Minibinder variants against a putative inner membrane or exported protein

The target was a putative inner membrane or exported protein from Gammaproteobacteria, possibly a single domain of it.

Target sequence: MSMTADKLAGLLESKGMTIFTRVKHSDSAKKVGVELRPTELIIFGNPKVGSPLMACNQSVAIDLPQKALIMEDDQGEVWLVYNSPSYLAARHHIEGCDKVLSKVEGALANFAKGATQ

Starting 65-residue binder: QESEEEEEEEEFRRKVKKARKFALDLYKANGGQPAFVLVFQFKVGGNTYSVVISFDDDDDDDDDD

The predicted pose of the binder on its target:
Amino acid sequence: MSMTADKLAGLLESKGMTIFTRVKHSDSAKKVGVELRPTELIIFGNPKVGSPLMACNQSVAIDLPQKALIMEDDQGEVWLVYNSPSYLAARHHIEGCDKVLSKVEGALANFAKGATQ
Amino acid sequence: QESEEEEEEEEFRRKVKKARKFALDLYKANGGQPAFVLVFQFKVGGNTYSVVISFDDDDDDDDDD
């Protein structure tokens, strides 16, 4: 679990992204006596990525910076999950920014691919 | 009866099928909204694999059903 999260963090930094925080949900759950399979959220960003989205519709900022969830299932297998840019576009009624959305989608897919290979 | 390659291929397909079901259940829990892209990472025969699962409309955007 931590290998995939650490690999993603390294990739993000190598590509000029800032890691704002790594929220280790399962560690926090343990501190209050709740059993939770390994669960970590990495919150990351760069003005070059986030600002164009916010220019499309300012309200998308509530869903930024981008974040990736890394978690283990009940078989110990690892999942990497992130918000779909097209979902964010639908949620915030973004129209006419297809080029920006496509670039964000491609970047996220590349990070996810690199972290899970 | 089965070769090692056939056993590994069957395990691979089984894990992908399970992963797609989990992702489908999550999609339904989100009201049929394709909110997430999911990458499932797993091992078969000592090798690590990943599959990308997205419901951003393969059937919804293209089908218009």

The site centred on an exposed target strand, E77 to N83, with loops and helices around it. The binder's first strand paired with it through backbone hydrogen bonds, and its helix lay alongside. All structures, and all verdicts on whether binding rose, fell or held, were computed rather than measured. Each variant was compared with its parent, the best design up to that point.

1. K18R/F40I changed helix residue K18, which grazed target D74 and Q75, and strand residue F40, which lay against target E77 and W79. Introduced into the parent, the pair produced no net change in predicted binding. R18 formed salt bridges with D73 and D74, and I40 kept both contacts. The changes may have offset each other, and neither was kept.

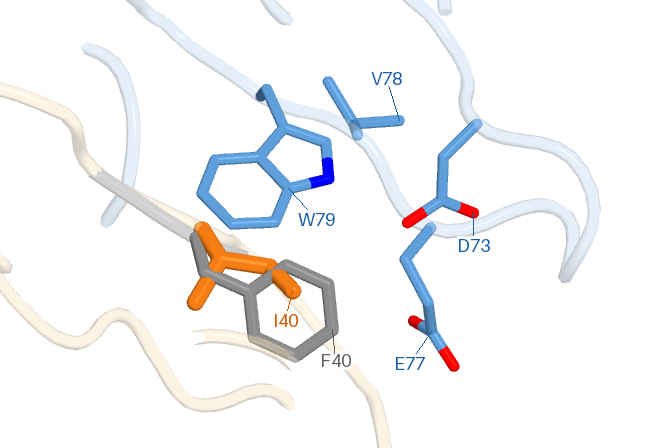
F40I near target E77 and W79, with the old side chain gray, the new one orange and target residues blue. In every panel, a dashed line is a polar contact in that particular model; the text counts only contacts that most of the models share.

2. K15N/L38M altered helix residue K15, salt-bridged to target E77, and strand residue L38, resting on target W79 and V81. Together they lowered predicted affinity. M38 kept both neighbours, but N15 made no lasting contact, so the lost charge pair was a plausible cause.

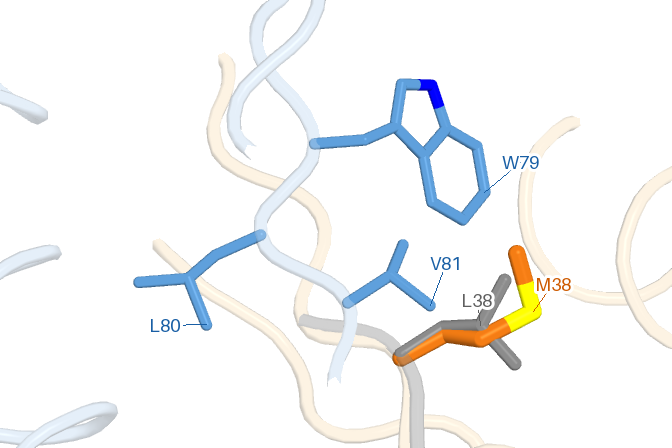
L38M beside target W79 and V81.

3. K18R/A35Q revisited K18 and changed loop residue A35, which touched target Y87 and shared a backbone hydrogen bond with target S84. For this variant, computed affinity improved, and it became the parent. R18 paired with D74 and lay against Q75, while Q35 added hydrogen bonds to target N83 and, through its backbone, S84. Either set of polar contacts could have helped.

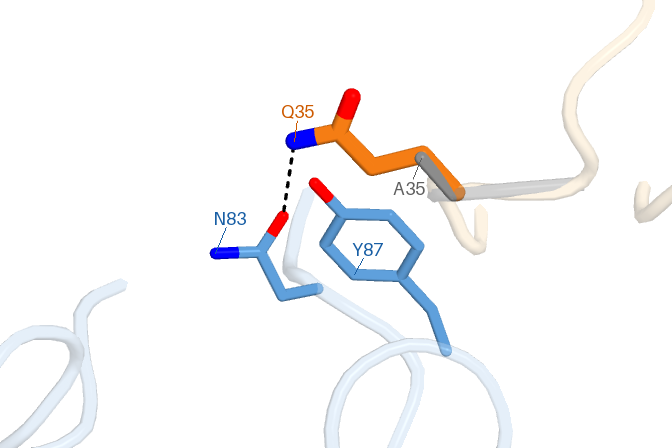
A35Q with target N83 and Y87.

4. R18A/F22Y/T48N/Y49A changed R18, paired with target D74; helix residue F22, against target M71 and W79; and two second-strand residues, of which only T48 brushed the target, at T116. The modelled grip was looser than before. A18 lost the salt bridge, a likely cost, and Y22 traded M71 for target D73. N48 reached target Q117, and A49 skimmed T116.

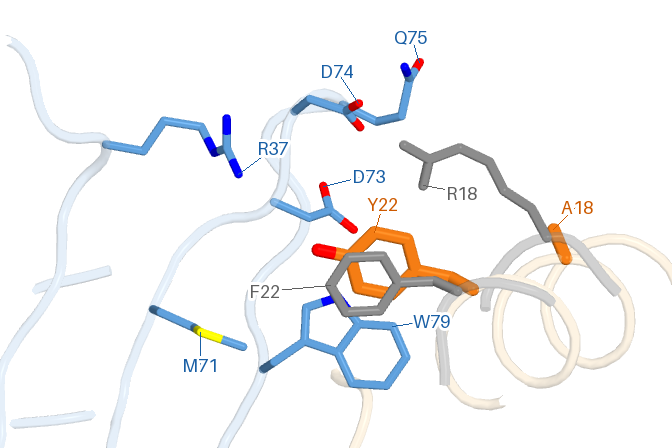
F22Y and R18A near target M71, D73, D74 and W79.

5. F36L/F40W replaced two strand phenylalanines, F36 on target V81 and F40 on target E77 and W79. This variant was predicted to bind far less tightly than the parent. It could not be placed reliably on the target, so no contacts explained the loss, though tryptophan may have been too bulky.

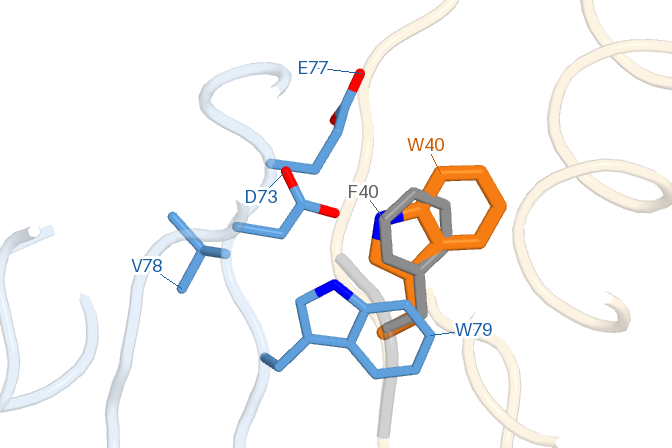
F40W near target E77, V78 and W79.

6. F22Y/Q35M/F36M/D56S changed F22 (on target M71 and W79), Q35 (bonded to target N83 and S84), F36 (on target V81) and loop residue D56, which had no stable target contact. The set produced a loss in predicted binding. M36 still met V81, and binder S50 gained a hydrogen bond to target T116. However, Y22 lost M71 and M35 gave up both bonds that glutamine had added, which may have outweighed the gain.

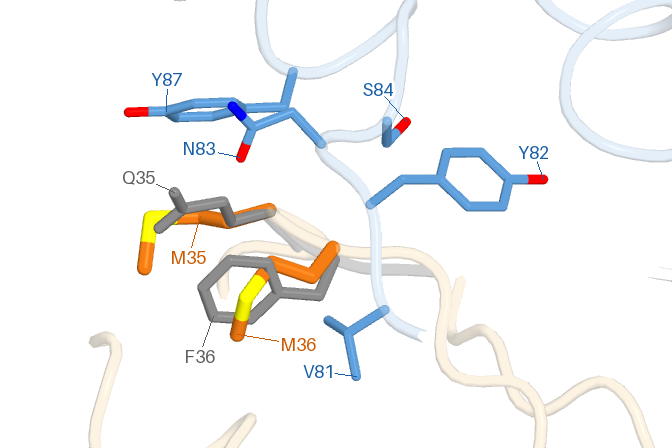
Q35M and F36M by target V81, N83, S84 and Y87.

7. R18E/F22M/V39A/F40M altered R18 at target D74, F22 and F40 around target W79, and strand residue V39, which touched target T116 and was backbone-bonded to target L80. These changes sharply lowered predicted affinity. No dependable binding geometry emerged. Glutamate facing an acidic loop could have been repelled, but the four changes could not be separated.

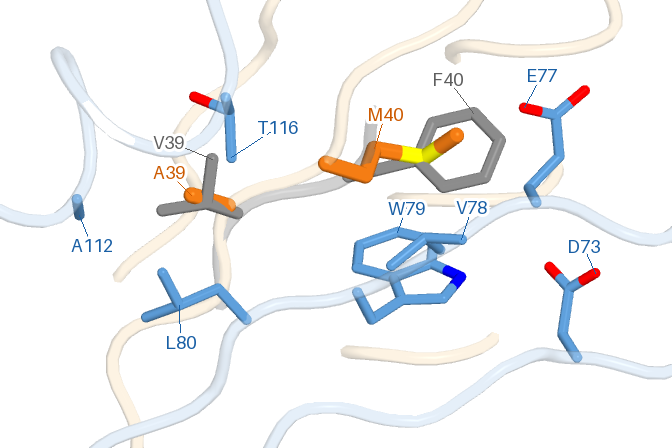
V39A and F40M near target W79, L80 and T116.

8. K15R/Q33E/L38I/V39F changed K15 (paired with target E77), loop residue Q33 (on target Y87), L38 (on target W79 and V81) and V39 (on target T116). Computed affinity declined steeply. R15 and I38 kept their partners, but E33 left Y87, and F39 met target Y82, A112 and K113 instead of T116. Binder Q35 lost a backbone bond to target S84, perhaps because the larger ring shifted the strand.

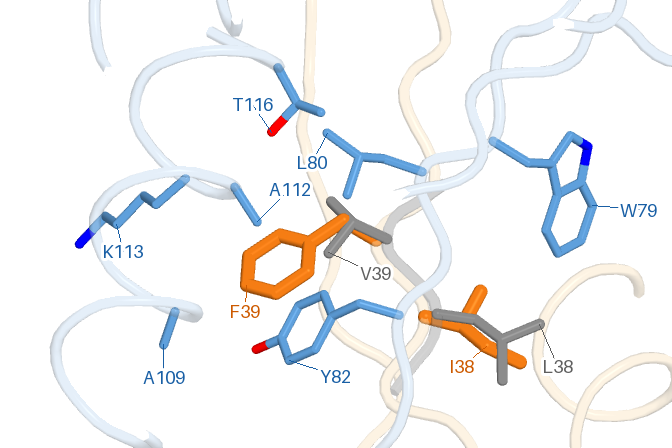
V39F and L38I near target W79, Y82, A112 and K113.

9. K15L/Q41P changed K15, the partner of target E77, and strand residue Q41, which hydrogen-bonded to target T4 and the backbones of V78 and T116. The predicted grip was looser than the parent's. L15 lost the salt bridge, and P41 merely touched T116. Proline has neither a backbone NH nor a polar side chain, which probably explained the missing bonds.

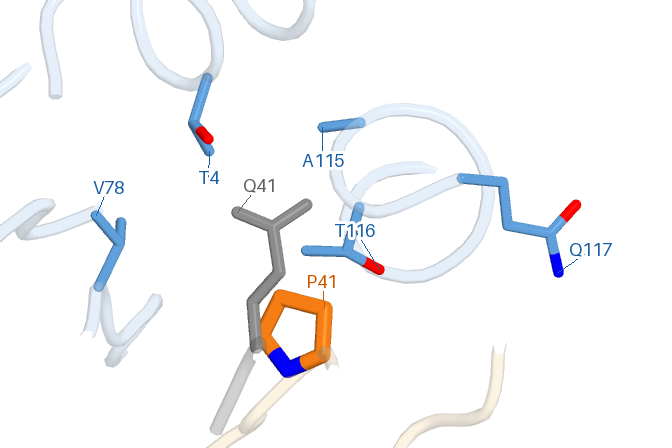
Q41P among target T4, V78 and T116.

10. F22L replaced the helix ring lying against target M71 and W79. The variant was expected to bind about as tightly as the parent, which was retained. L22 kept only W79, suggesting that neither an aromatic ring nor the M71 contact was essential.

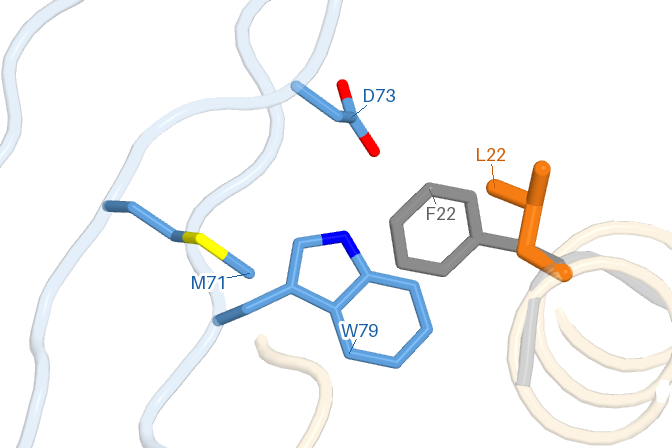
F22L beside target M71 and W79.

11. A19V enlarged a helix residue sitting against target W79. This change alone produced a large loss in predicted binding. V19 still touched W79, but binder I53 no longer did, and binder Q35 lost a backbone bond to target S84. The branched side chain probably crowded a tight space and displaced the binder.

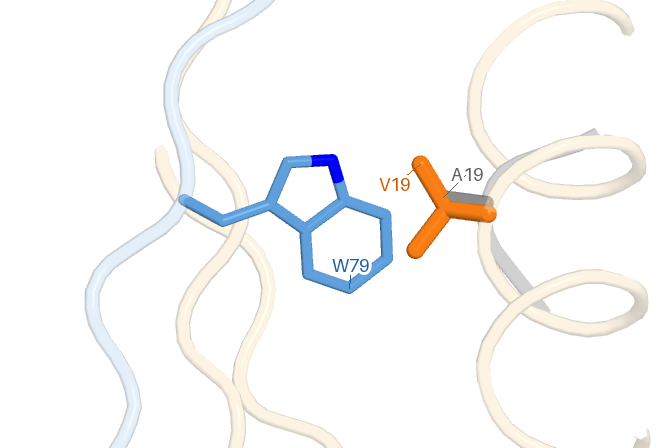
A19V next to target W79.

12. Q35D changed the loop glutamine bonded to target N83 and S84. It lowered predicted affinity. D35 kept the original backbone pairing and the contact with target Y87, but lost the N83 bond and the extra S84 bond. Aspartate is shorter and its side chain cannot donate a hydrogen bond, so glutamine's reach and amide likely mattered.

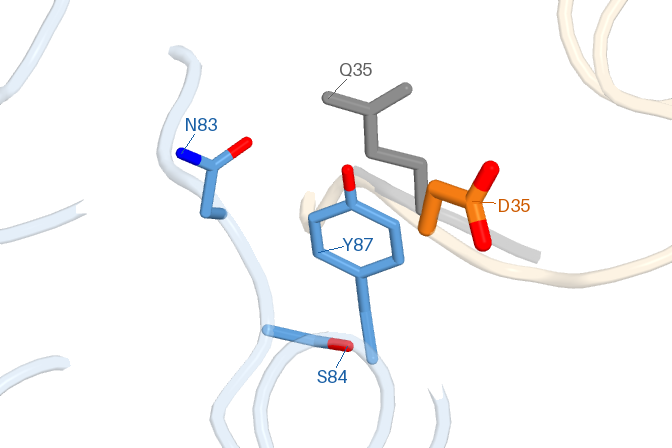
Q35D with target N83, S84 and Y87.

13. L38V/F40L shrank two strand residues, L38 on target W79 and V81, and F40 on target E77 and W79. Modelled affinity declined greatly. V38 kept its partners, but L40 lost E77, binder I53 left W79, and binder Q35 dropped a bond to target S84. Despite a new salt bridge from binder R18 to E77, the hydrophobic cluster was probably underfilled.

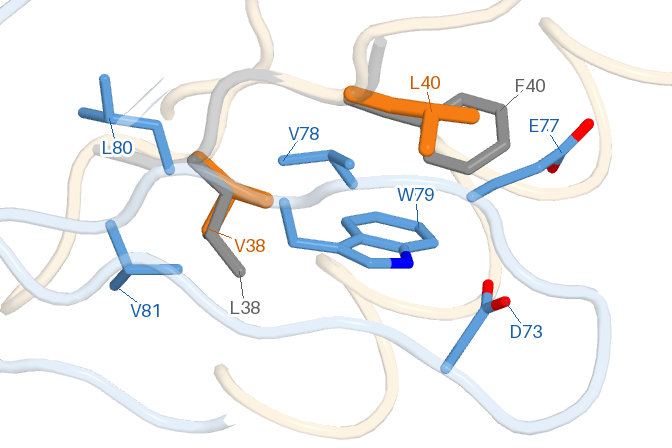
L38V and F40L near target E77, W79 and V81.

14. Q33I changed the loop residue leaning on target Y87. The computed grip was tighter than before, and this variant became the parent. I33 touched the same tyrosine with no new partners, so a nonpolar side chain presumably suited the ring better.

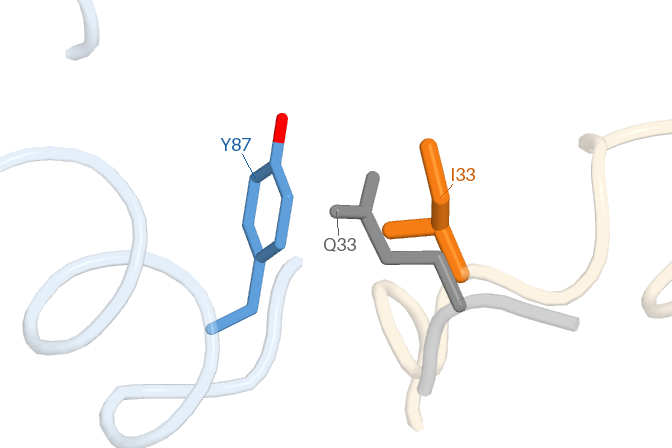
Q33I beside target Y87.

15. F36Y added a hydroxyl to the strand ring resting on target V81. The variant was predicted to bind about as tightly as the parent and was not kept. Y36 stayed on V81, and its hydroxyl apparently found no target partner.

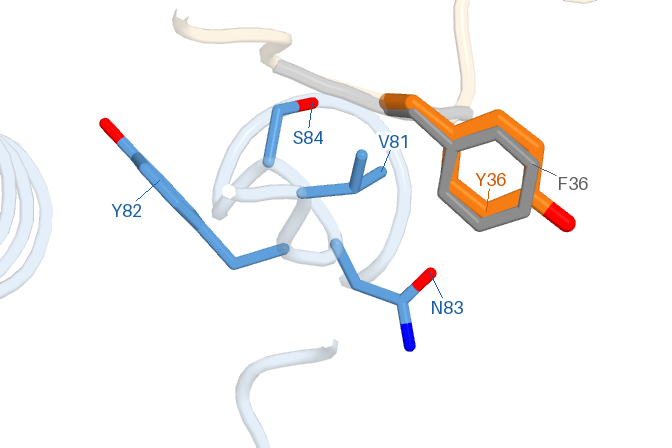
F36Y near target V81 and N83.

16. Q35T/V39R changed Q35, bonded to target N83 and S84, and V39, against target T116. The pair produced a large loss in predicted binding. T35 lost glutamine's two extra bonds. R39 kept its backbone pairing but extended to target A112 and K113, where bulk and like charge may both have hurt.

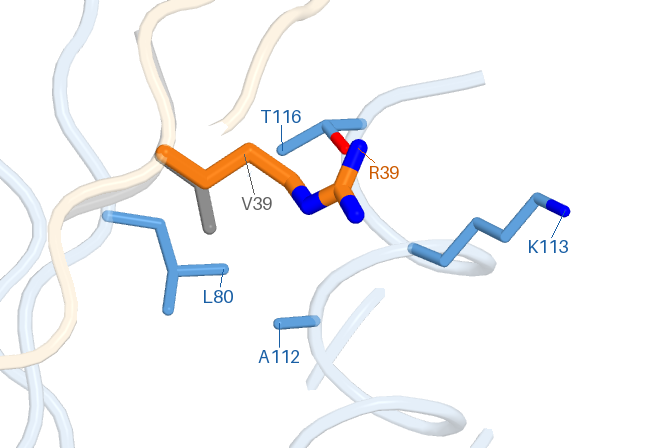
V39R near target A112, K113 and T116.

17. V37Q/F40Y made two strand residues more polar: V37, against target Y82 and S84, and F40, against target E77 and W79. This lowered predicted affinity. Both kept their partners, so the contacts gave no explanation, although burying polar groups may have carried a cost.

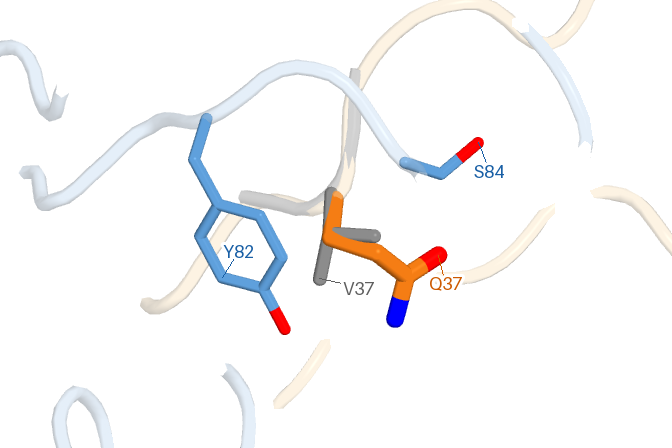
V37Q with target Y82 and S84.

18. A19G/F22I/V51L/D56S changed A19 (on target W79), F22 (on target M71 and W79), and second-strand V51 and loop D56, neither in steady contact with the target. Computed affinity improved, and all four changes were kept. G19 only brushed W79, I22 rested on it, and L51 and S56 stayed clear of the target. Extra room for the tryptophan would fit the A19V result, but no single change could be credited.

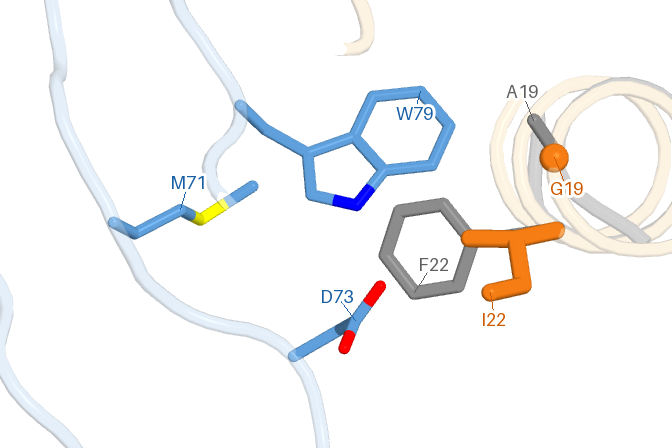
F22I and A19G around target W79, with M71 and D73.

The best design overall was variant 18, predicted to bind far better than the start, with a confidently modelled interface. It carried K18R/A19G/F22I/Q33I/A35Q/V51L/D56S.

Final sequence: QESEEEEEEEEFRRKVKRGRKIALDLYKANGGIPQFVLVFQFKVGGNTYSLVISFSDDDDDDDDD

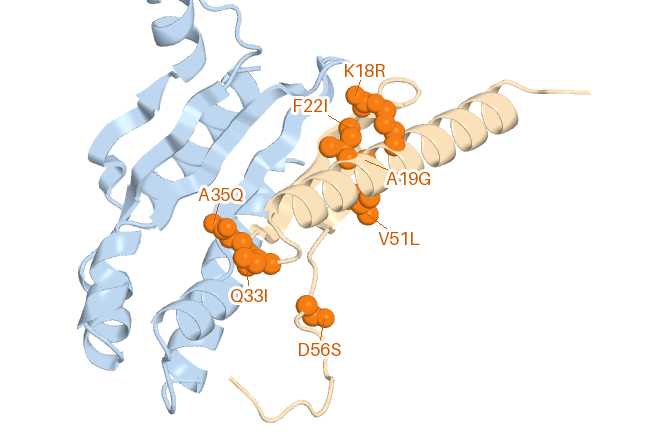
The final complex, with the target pale blue, the binder pale orange and side chains differing from the start as orange spheres.

Against this target, the predictions favored an unbroken ladder of backbone bonds from binder positions 35, 37, 39 and 41 to target S84, Y82, L80 and V78. They also favored a nonpolar cradle for target W79, built from binder positions 22, 23, 38, 40 and 53, with alanine or glycine at 19. Position 22 accepted leucine or isoleucine, and 36 accepted phenylalanine or tyrosine. No variant replacing L38, V39 or F40 improved, though each carried other changes too.

Around that core, the preferred binder residues were positive charges at 15 and 18 facing target E77, D73 and D74, isoleucine at 33 against target Y87, and hydrogen-bonding glutamines at 35 and 41. The clearest things to avoid were valine at 19 and aspartate at 35. Combined changes also argued against bulky residues at 39, proline at 41 and removing the helix charges that face the target's acidic residues.